# Side-chain preferences at an antibody interface with an acyl dehydratase

An arginine near the N terminus marked the target site on an acyl dehydratase from Alphaproteobacteria, where both chains of an antibody Fv converged on it. The site continued along the following strand and across neighboring strands, loops and a helix.

Target sequence: MQSDRPLALGPFRLRVDPARAAAYAQETGGDGASVPLAYPAIWLAEPSLFSAVRDLCDQRDVVPVHESQSFSYDAPLVAGESYDLSVTMSSEETPPRLTMIGTVATPQGEPCARIETILRLVPRAGFGSAS

Starting Fv: VH: EVQLVESGGGLVQPGGSLRLSCAASGFEISYFNMNWVRQAPGKGLEWVGQIAPRTAGGTTHYAESVKGRFTISRDDSKNSLYLQMNSLKTEDTAVYYCAREPTRDPNLEWYWGQGTTVTVSS VL: DIVMTQTPLSLSVTPGQPASISCKSSQSLLNLLGLDMLNWVLQKPGQSPQRLIYEASPRDSGVPDRFSGSGSGTDFTLKISRVEAEDVGVYYCMQDLRYITFGQGTKLEIK

Co-folded model of the target and the binder:
């Protein structure tokens, strides 16, 4: 009936590293003057968040496969500024998916961005048993 | 340091109203599920209700025993949580705790206030 | 609503002896991420509650290893391998899968 509450992580205080933002802008073809819209995806790869996904996938004996990524902005990110990232994780079984919702706000609580990452969960036995 | 300080408890007649406050420090209240939990004299803990983080829509949920009579709210600018209690009954007599629900990482700890006492008696 | 049932409701234990508290939920506490959303909470006399165990078995920081949690789904157990005087209080199981529900509590006393 009622779905389970999503698992909450954070908030994490994270800075937009100007050098990393500039490098990412070059790799993605941005104008080089603004923080790329996809920049917060770098934060979702941070070891503490990635290790949580890995631990949950290992517990379930699955491999996460990237399915989709989306971003929604209320305000642009500014290089050198710090933000609070809050993440919720929820899963579904049909098909098996892990959905990560990241919300980014200023330290004063003003909303900036929402990040959605959807990972397909593939059984490790099926994934590694190609024989 | 994380602190939660409840206030506003007192003696009230059945049918009356009372508003409890919970002042938070050391963290931003808007990032967490915040709960009210009560304990009647000599009895166990009873969950009263919660308000979700602002980033999850700030929705409220209540135990059936208080639904329609109690309202949880939050003032992010004052970093404070509130419990408005209306149509009070003698069975609402309890110590009321404000509690911060943990996140799985990095904020793994529950934090509880000291509690504030509400007595509903004629 | 998820109903949490504890047994026994009261324990009287000689110091150094083990103690065991059972908790049963009216429905599975396993979430879609594969975690059992069952917690053990201690309220010592005159104090606010404090969590001991989360997700059925991991201990909170500072909790002695004589406390252990086990179980999955609907049946859970808290064990204290050797009870000490400081362990006196009321123990609650608490689910946080669907909001929050407490068990009735188990009062632990030293005899």

All structures were predicted, and every effect on binding described here came from calculation rather than experiment. Numbering is sequential along each chain.

In the starting model, that arginine, target Arg5, formed a salt bridge with heavy-chain Glu101 and hydrogen bonds with heavy-chain Gln50 and the backbone of light-chain Asp96. CDR-H3 paired its backbone with target Ala8 and Gly10. Each trial tested a substitution against the parent, the best design up to that point.

## 1. Heavy-chain Pro106Tyr

Tyrosine replaced a CDR-H3 proline that rested against target Gly10 and Phe12. Computed binding went down, and the proline was kept. The variant could not be placed reliably on the target, so its contacts were uncertain; the large ring may have been difficult to accommodate.

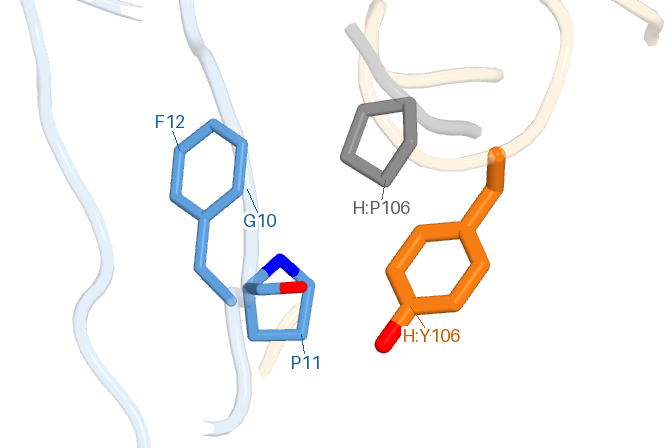
Heavy-chain Pro106Tyr laid onto the parent's pose, with the old side chain gray, the new one orange, and target Gly10, Pro11 and Phe12 blue. Only one of the repeated predictions is pictured each time, with dashes for its possible hydrogen bonds; a bond that most other predictions lack is treated as absent in the text.

## 2. Heavy-chain Asp105Leu

The preceding aspartate, whose backbone hydrogen-bonded to that of target Gly10, became leucine. This was predicted to strengthen binding, and the variant became the parent. Leucine preserved the backbone bond and packed against target Leu9. Removing a carboxylate from nonpolar surroundings probably helped, since a charge is costly to withdraw from water without a partner.

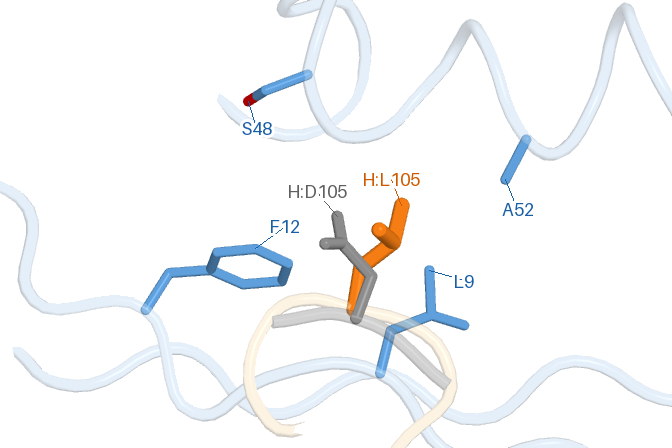
Heavy-chain Asp105Leu with target Leu9, Phe12, Ser48 and Ala52.

## 3. Heavy-chain Glu28Ile

Isoleucine took the place of a CDR-H1 glutamate that had no persistent target contact. Predicted binding was greatly improved, and the substitution was carried forward.

Isoleucine lay against target loop residues Gln108 and Gly109. Heavy-chain Tyr31 gained a hydrogen bond to the backbone of target Thr106, while heavy-chain Arg54 and Thr55 reached target Pro111 and Ser86, respectively. Some CDR-L1 contacts with target Leu7 and Ser91 disappeared. A nonpolar side chain may have let the heavy chain settle more closely against the loop.

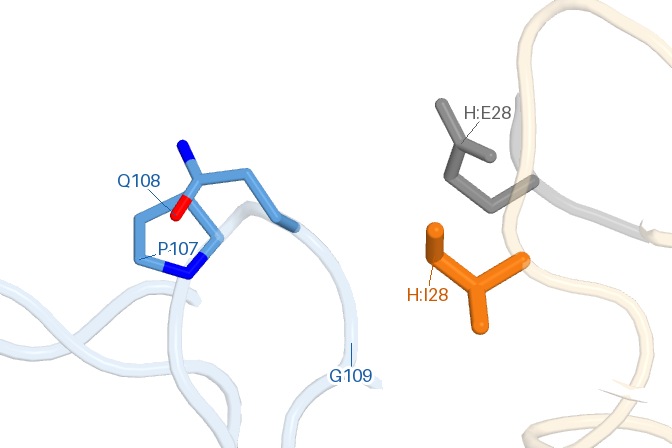
Heavy-chain Glu28Ile beside target Pro107, Gln108 and Gly109.

## 4. Heavy-chain Tyr31Gly

This CDR-H1 tyrosine packed against target Pro11 and Asp84, and hydrogen-bonded to Asp84 and the Thr106 backbone. With glycine in its place, computed binding went down sharply, so the parent stood. Glycine held no lasting contact, and heavy-chain Ile28 and Thr55 lost target Gly109 and Ser86, respectively. New light-chain packing apparently could not offset the loss of a side chain that also supported its neighbors.

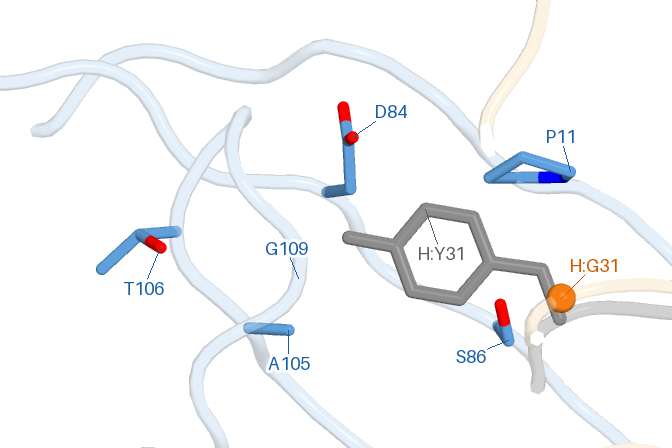
Heavy-chain Tyr31Gly with target residues including Pro11, Asp84 and Thr106.

## 5. Heavy-chain Asn107His

Histidine replaced a CDR-H3 asparagine that only grazed target Gly10 and Pro11 in the parent. Predicted binding was essentially unchanged, and asparagine stayed. Histidine found no stable partner, suggesting that this position contributed little.

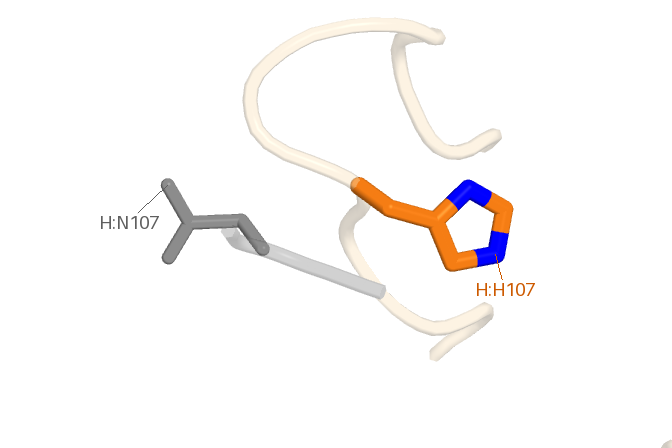
Heavy-chain Asn107His, with the parent laid onto the variant's pose and no target residue near enough to draw.

## 6. Heavy-chain Tyr31Pro

The tyrosine linking target Pro11, Asp84 and Thr106 was next exchanged for proline. The substitution was computed to be unfavorable and was dropped. Proline still touched target Pro11 but lacked tyrosine's hydrogen bonds, and other heavy-chain contacts with target Gly109 and Ser86 were lost. The residual packing may explain why the penalty was smaller than with glycine.

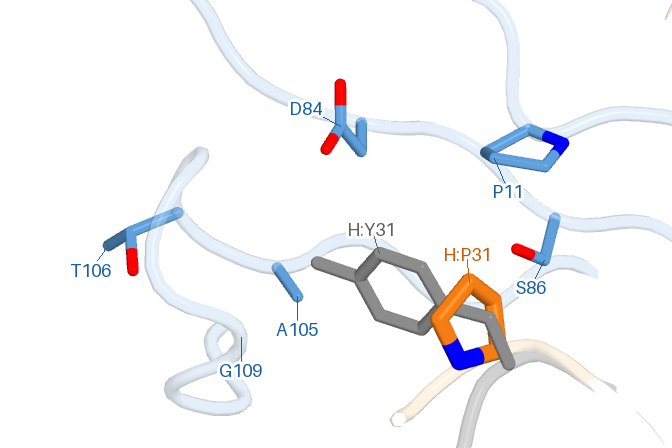
Heavy-chain Tyr31Pro near target Pro11, Asp84, Ser86 and Thr106.

## 7. Light-chain Tyr99Asn

In CDR-L3, a tyrosine lying against target Arg5 became asparagine. This was predicted to boost binding and was adopted into the parent. Asparagine only brushed target Gln2 and Arg5, while light-chain Leu33 regained contact with target Ser91. These contacts did not clearly explain the gain, although a smaller residue might have eased the fit around the target's N terminus.

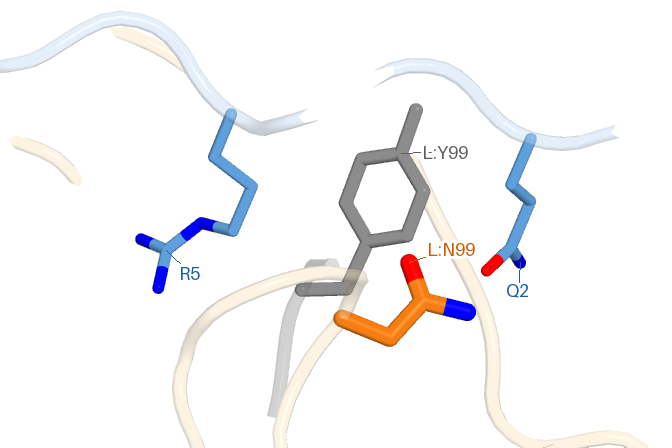
Light-chain Tyr99Asn with target Gln2 and Arg5.

## 8. Heavy-chain Tyr31Trp

Tryptophan replaced the tyrosine, which now packed against target Ala105 as well as Pro11 and Asp84 and retained its hydrogen bonds. Predicted binding was greatly reduced, and the variant was set aside. The indole touched the same residues but bonded to neither target Asp84 nor Thr106; heavy-chain Ile28 and Arg54 also lost loop contacts. Aromatic packing alone thus seemed insufficient.

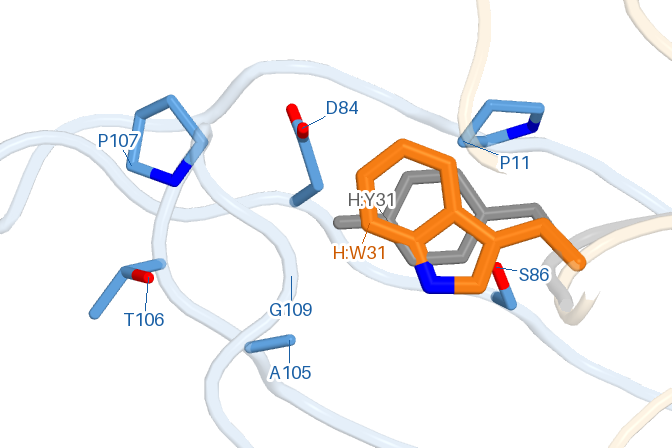
Heavy-chain Tyr31Trp among target Pro11, Asp84, Ala105 and Thr106.

## 9. Heavy-chain Pro106Val

Valine was substituted for the proline contacting target Gly10 and Phe12. Computed binding held level, leaving the parent in place. Valine reproduced that packing, although heavy-chain Leu105 lost its backbone bond to target Gly10. Taken with the tyrosine result at this position, this suggested that compactness mattered more than the proline ring itself.

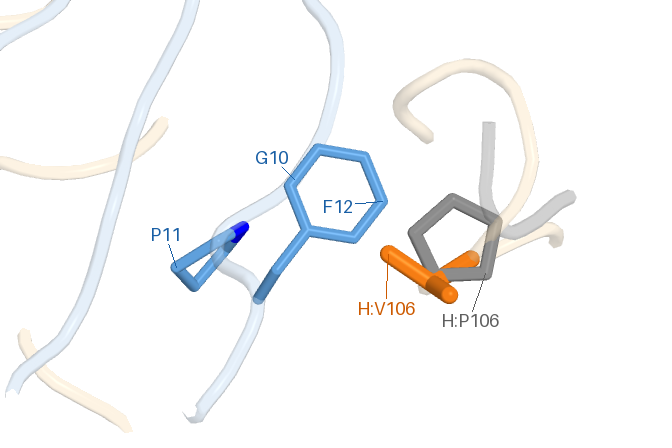
Heavy-chain Pro106Val with target Gly10, Pro11 and Phe12.

## 10. Heavy-chain Leu105Thr

The parent's leucine touched target Leu9 and Phe12 and bonded through its backbone to Gly10. Changing it to threonine left predicted binding about the same, and leucine was retained. Threonine kept only the backbone bond. The earlier gain at this position therefore probably owed more to removing aspartate than to adding leucine's packing.

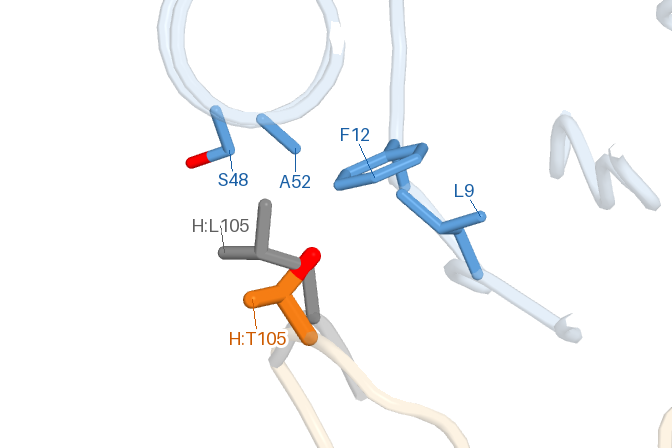
Heavy-chain Leu105Thr near target Leu9, Phe12, Ser48 and Ala52.

## 11. Heavy-chain Leu105Met

The same leucine, seated against target Leu9 and Phe12, was changed to methionine. The substitution was computed to be neutral and was not kept. Methionine maintained the existing contacts and extended to target Leu49, again suggesting that additional nonpolar contact here brought little.

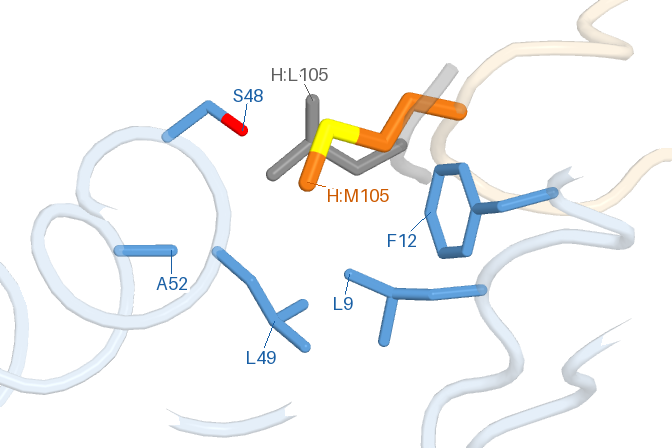
Heavy-chain Leu105Met with target Leu9, Phe12, Ser48, Leu49 and Ala52.

## 12. Light-chain Arg98Lys

Lysine replaced a CDR-L3 arginine that contacted target Gln2 and Ser3 and formed a salt bridge with Asp4. Predicted binding scarcely moved, so arginine remained. Lysine preserved the salt bridge and the packing against target Gln2, lost Ser3, and bonded to the Gln2 backbone. Either positive side chain appeared adequate.

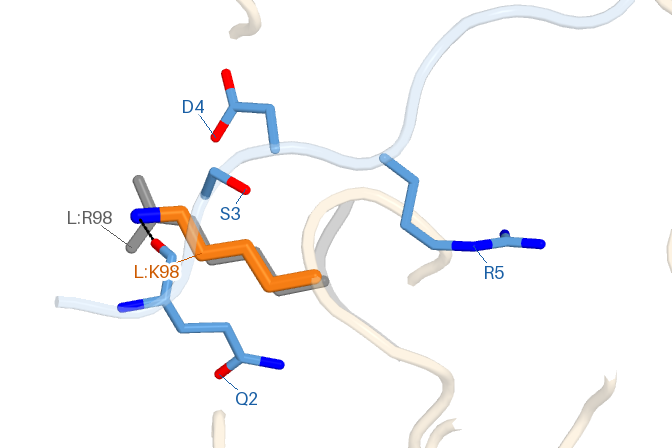
Light-chain Arg98Lys beside target Gln2, Ser3, Asp4 and Arg5.

## 13. Light-chain Leu32Arg

This CDR-L1 leucine lay against target Ser91 and Glu93, with its backbone bonded to target Asp4 and Arg60. Substituting arginine made no appreciable difference to computed binding, and the parent was retained. Packing shifted to target Asp4, while the backbone bonds persisted. Their independence from the side chain may account for the tolerance.

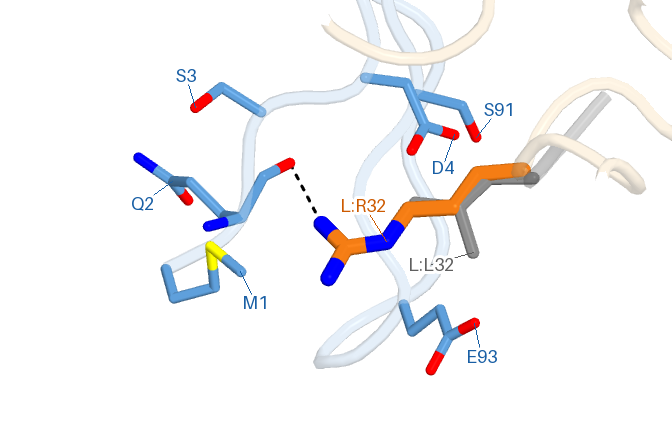
Light-chain Leu32Arg with target Met1 through Asp4, Ser91 and Glu93.

## 14. Heavy-chain Tyr31Arg

Arginine was tested in place of the tyrosine that engaged target Pro11, Asp84, Ala105 and Thr106. It was predicted to weaken binding severely and was discarded.

Arginine formed a salt bridge with target Asp84 and kept the bond to the Thr106 backbone. However, it lost target Ala105 and brought positive charge close to target Arg13, while other heavy-chain residues lost packing against target Val87, Gly109 and Pro111. Repulsion and a disturbed fit plausibly outweighed the new charge pair.

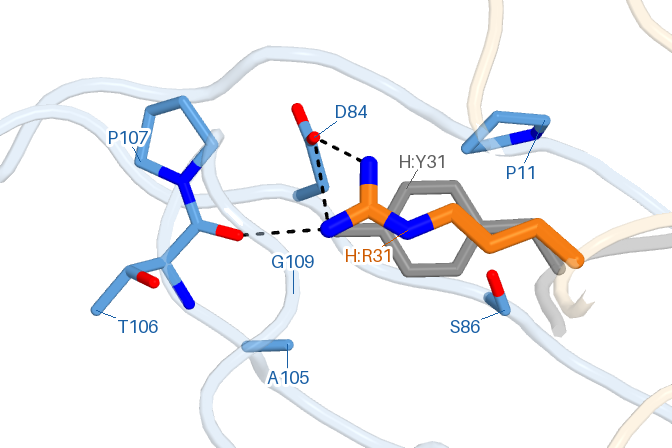
Heavy-chain Tyr31Arg near target Pro11, Asp84, Ala105 and Thr106.

## 15. Light-chain Leu33Met

A CDR-L1 leucine touching target Leu7, Leu56 and Ser91 became methionine. Predicted binding was comparable to the parent's, and leucine stayed. Methionine gave up target Leu56 but reached Met89, Ser90 and Leu98, while heavy-chain Arg104 lost contact with target Leu7. The gains and losses may have balanced.

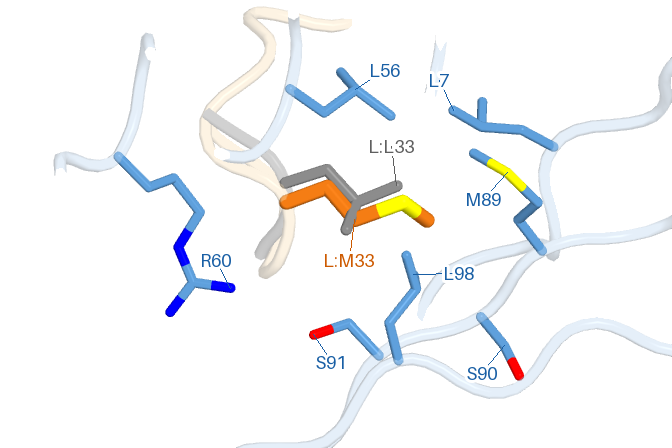
Light-chain Leu33Met among target Leu7, Leu56, Met89, Ser91 and Leu98.

## 16. Heavy-chain Arg104Trp

Tryptophan replaced the CDR-H3 arginine that leaned on target Leu7 and paired backbones with target Ala8. Computed binding was effectively unchanged, and the substitution was not adopted. Tryptophan kept those interactions and added target Leu9, Ala52, Leu56 and Met89. Heavy-chain Thr103 and Pro106, however, lost packing against target Gly10 and Phe12, respectively, possibly cancelling any benefit.

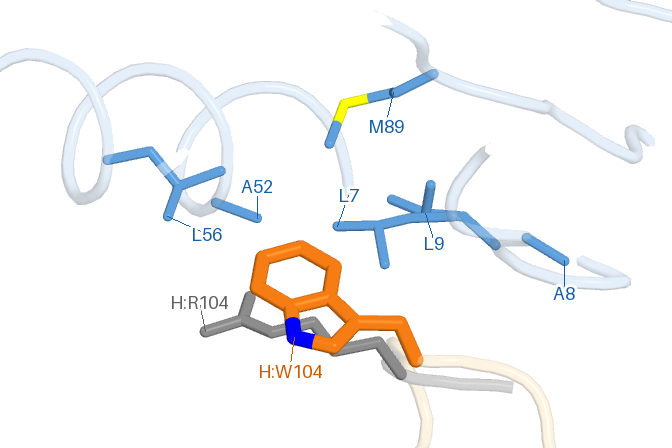
Heavy-chain Arg104Trp with target Leu7, Ala8, Leu9, Ala52, Leu56 and Met89.

## 17. Heavy-chain Arg104Tyr

The same arginine, in contact with target Leu7 and Ala8, was exchanged for tyrosine. The effect on predicted binding was negligible, and the parent stood. Tyrosine retained those contacts and reached target Leu56. Light-chain Arg98 gained a bond to the target Gln2 backbone, whereas heavy-chain Pro106 lost target Phe12. Backbone pairing, shared by every residue tried here, seemed more important than side-chain identity.

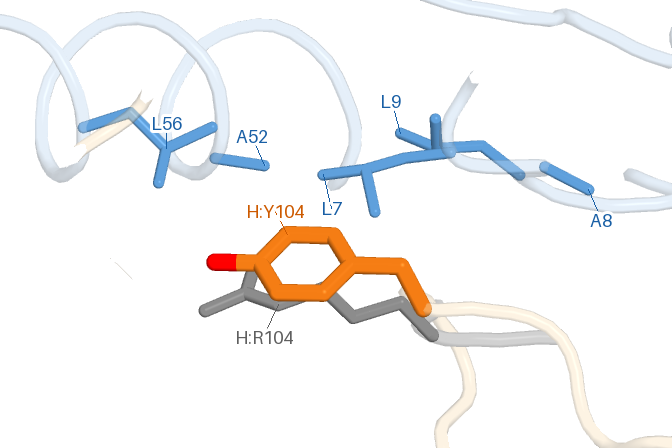
Heavy-chain Arg104Tyr beside target Leu7, Ala8, Leu9, Ala52 and Leu56.

## The resulting design and the target's preferences

The best design, reached in trial 7, combined heavy-chain Glu28Ile + heavy-chain Asp105Leu + light-chain Tyr99Asn. Its predicted binding was greatly improved over the start, and its interface was modelled with confidence.

Final Fv: VH: EVQLVESGGGLVQPGGSLRLSCAASGFIISYFNMNWVRQAPGKGLEWVGQIAPRTAGGTTHYAESVKGRFTISRDDSKNSLYLQMNSLKTEDTAVYYCAREPTRLPNLEWYWGQGTTVTVSS VL: DIVMTQTPLSLSVTPGQPASISCKSSQSLLNLLGLDMLNWVLQKPGQSPQRLIYEASPRDSGVPDRFSGSGSGTDFTLKISRVEAEDVGVYYCMQDLRNITFGQGTKLEIK

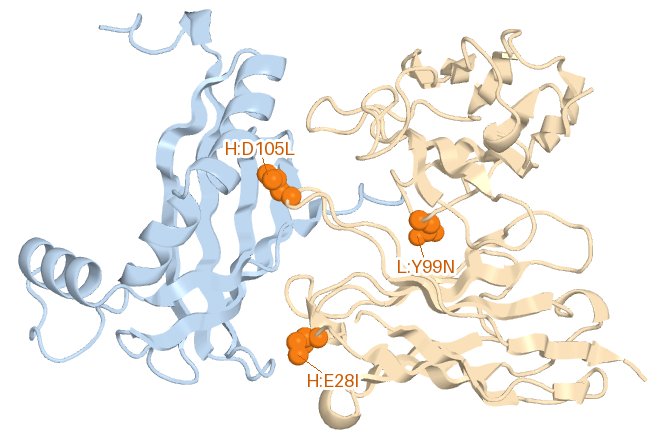
The final complex, with the target pale blue, the Fv pale orange, and side chains differing from the start as orange spheres.

The predictions were most selective in CDR-H1. They favored tyrosine at heavy-chain position 31, combining packing against target Pro11 and Ala105 with hydrogen bonds to target Asp84 and Thr106; glycine, proline, tryptophan and arginine all fell short. At heavy-chain position 28, facing target Gln108 and Gly109, they strongly preferred nonpolar isoleucine to glutamate.

In CDR-H3, the favored designs paired their backbone with target Ala8 and Gly10. The predictions preferred uncharged leucine, threonine or methionine at heavy-chain position 105 and compact proline or valine at 106, while heavy-chain positions 104 and 107 tolerated the substitutions tried.

Around the target's N terminus, the models favored asparagine over tyrosine at light-chain position 99. They accepted arginine or lysine at light-chain position 98, opposite target Asp4, and leucine or methionine at light-chain position 33. Heavy-chain Gln50 and Glu101 still held target Arg5, although their importance went untested. Overall, the predictions favored keeping heavy-chain Tyr31 and avoiding acidic residues at heavy-chain positions 28 and 105 and a bulky ring at heavy-chain position 106.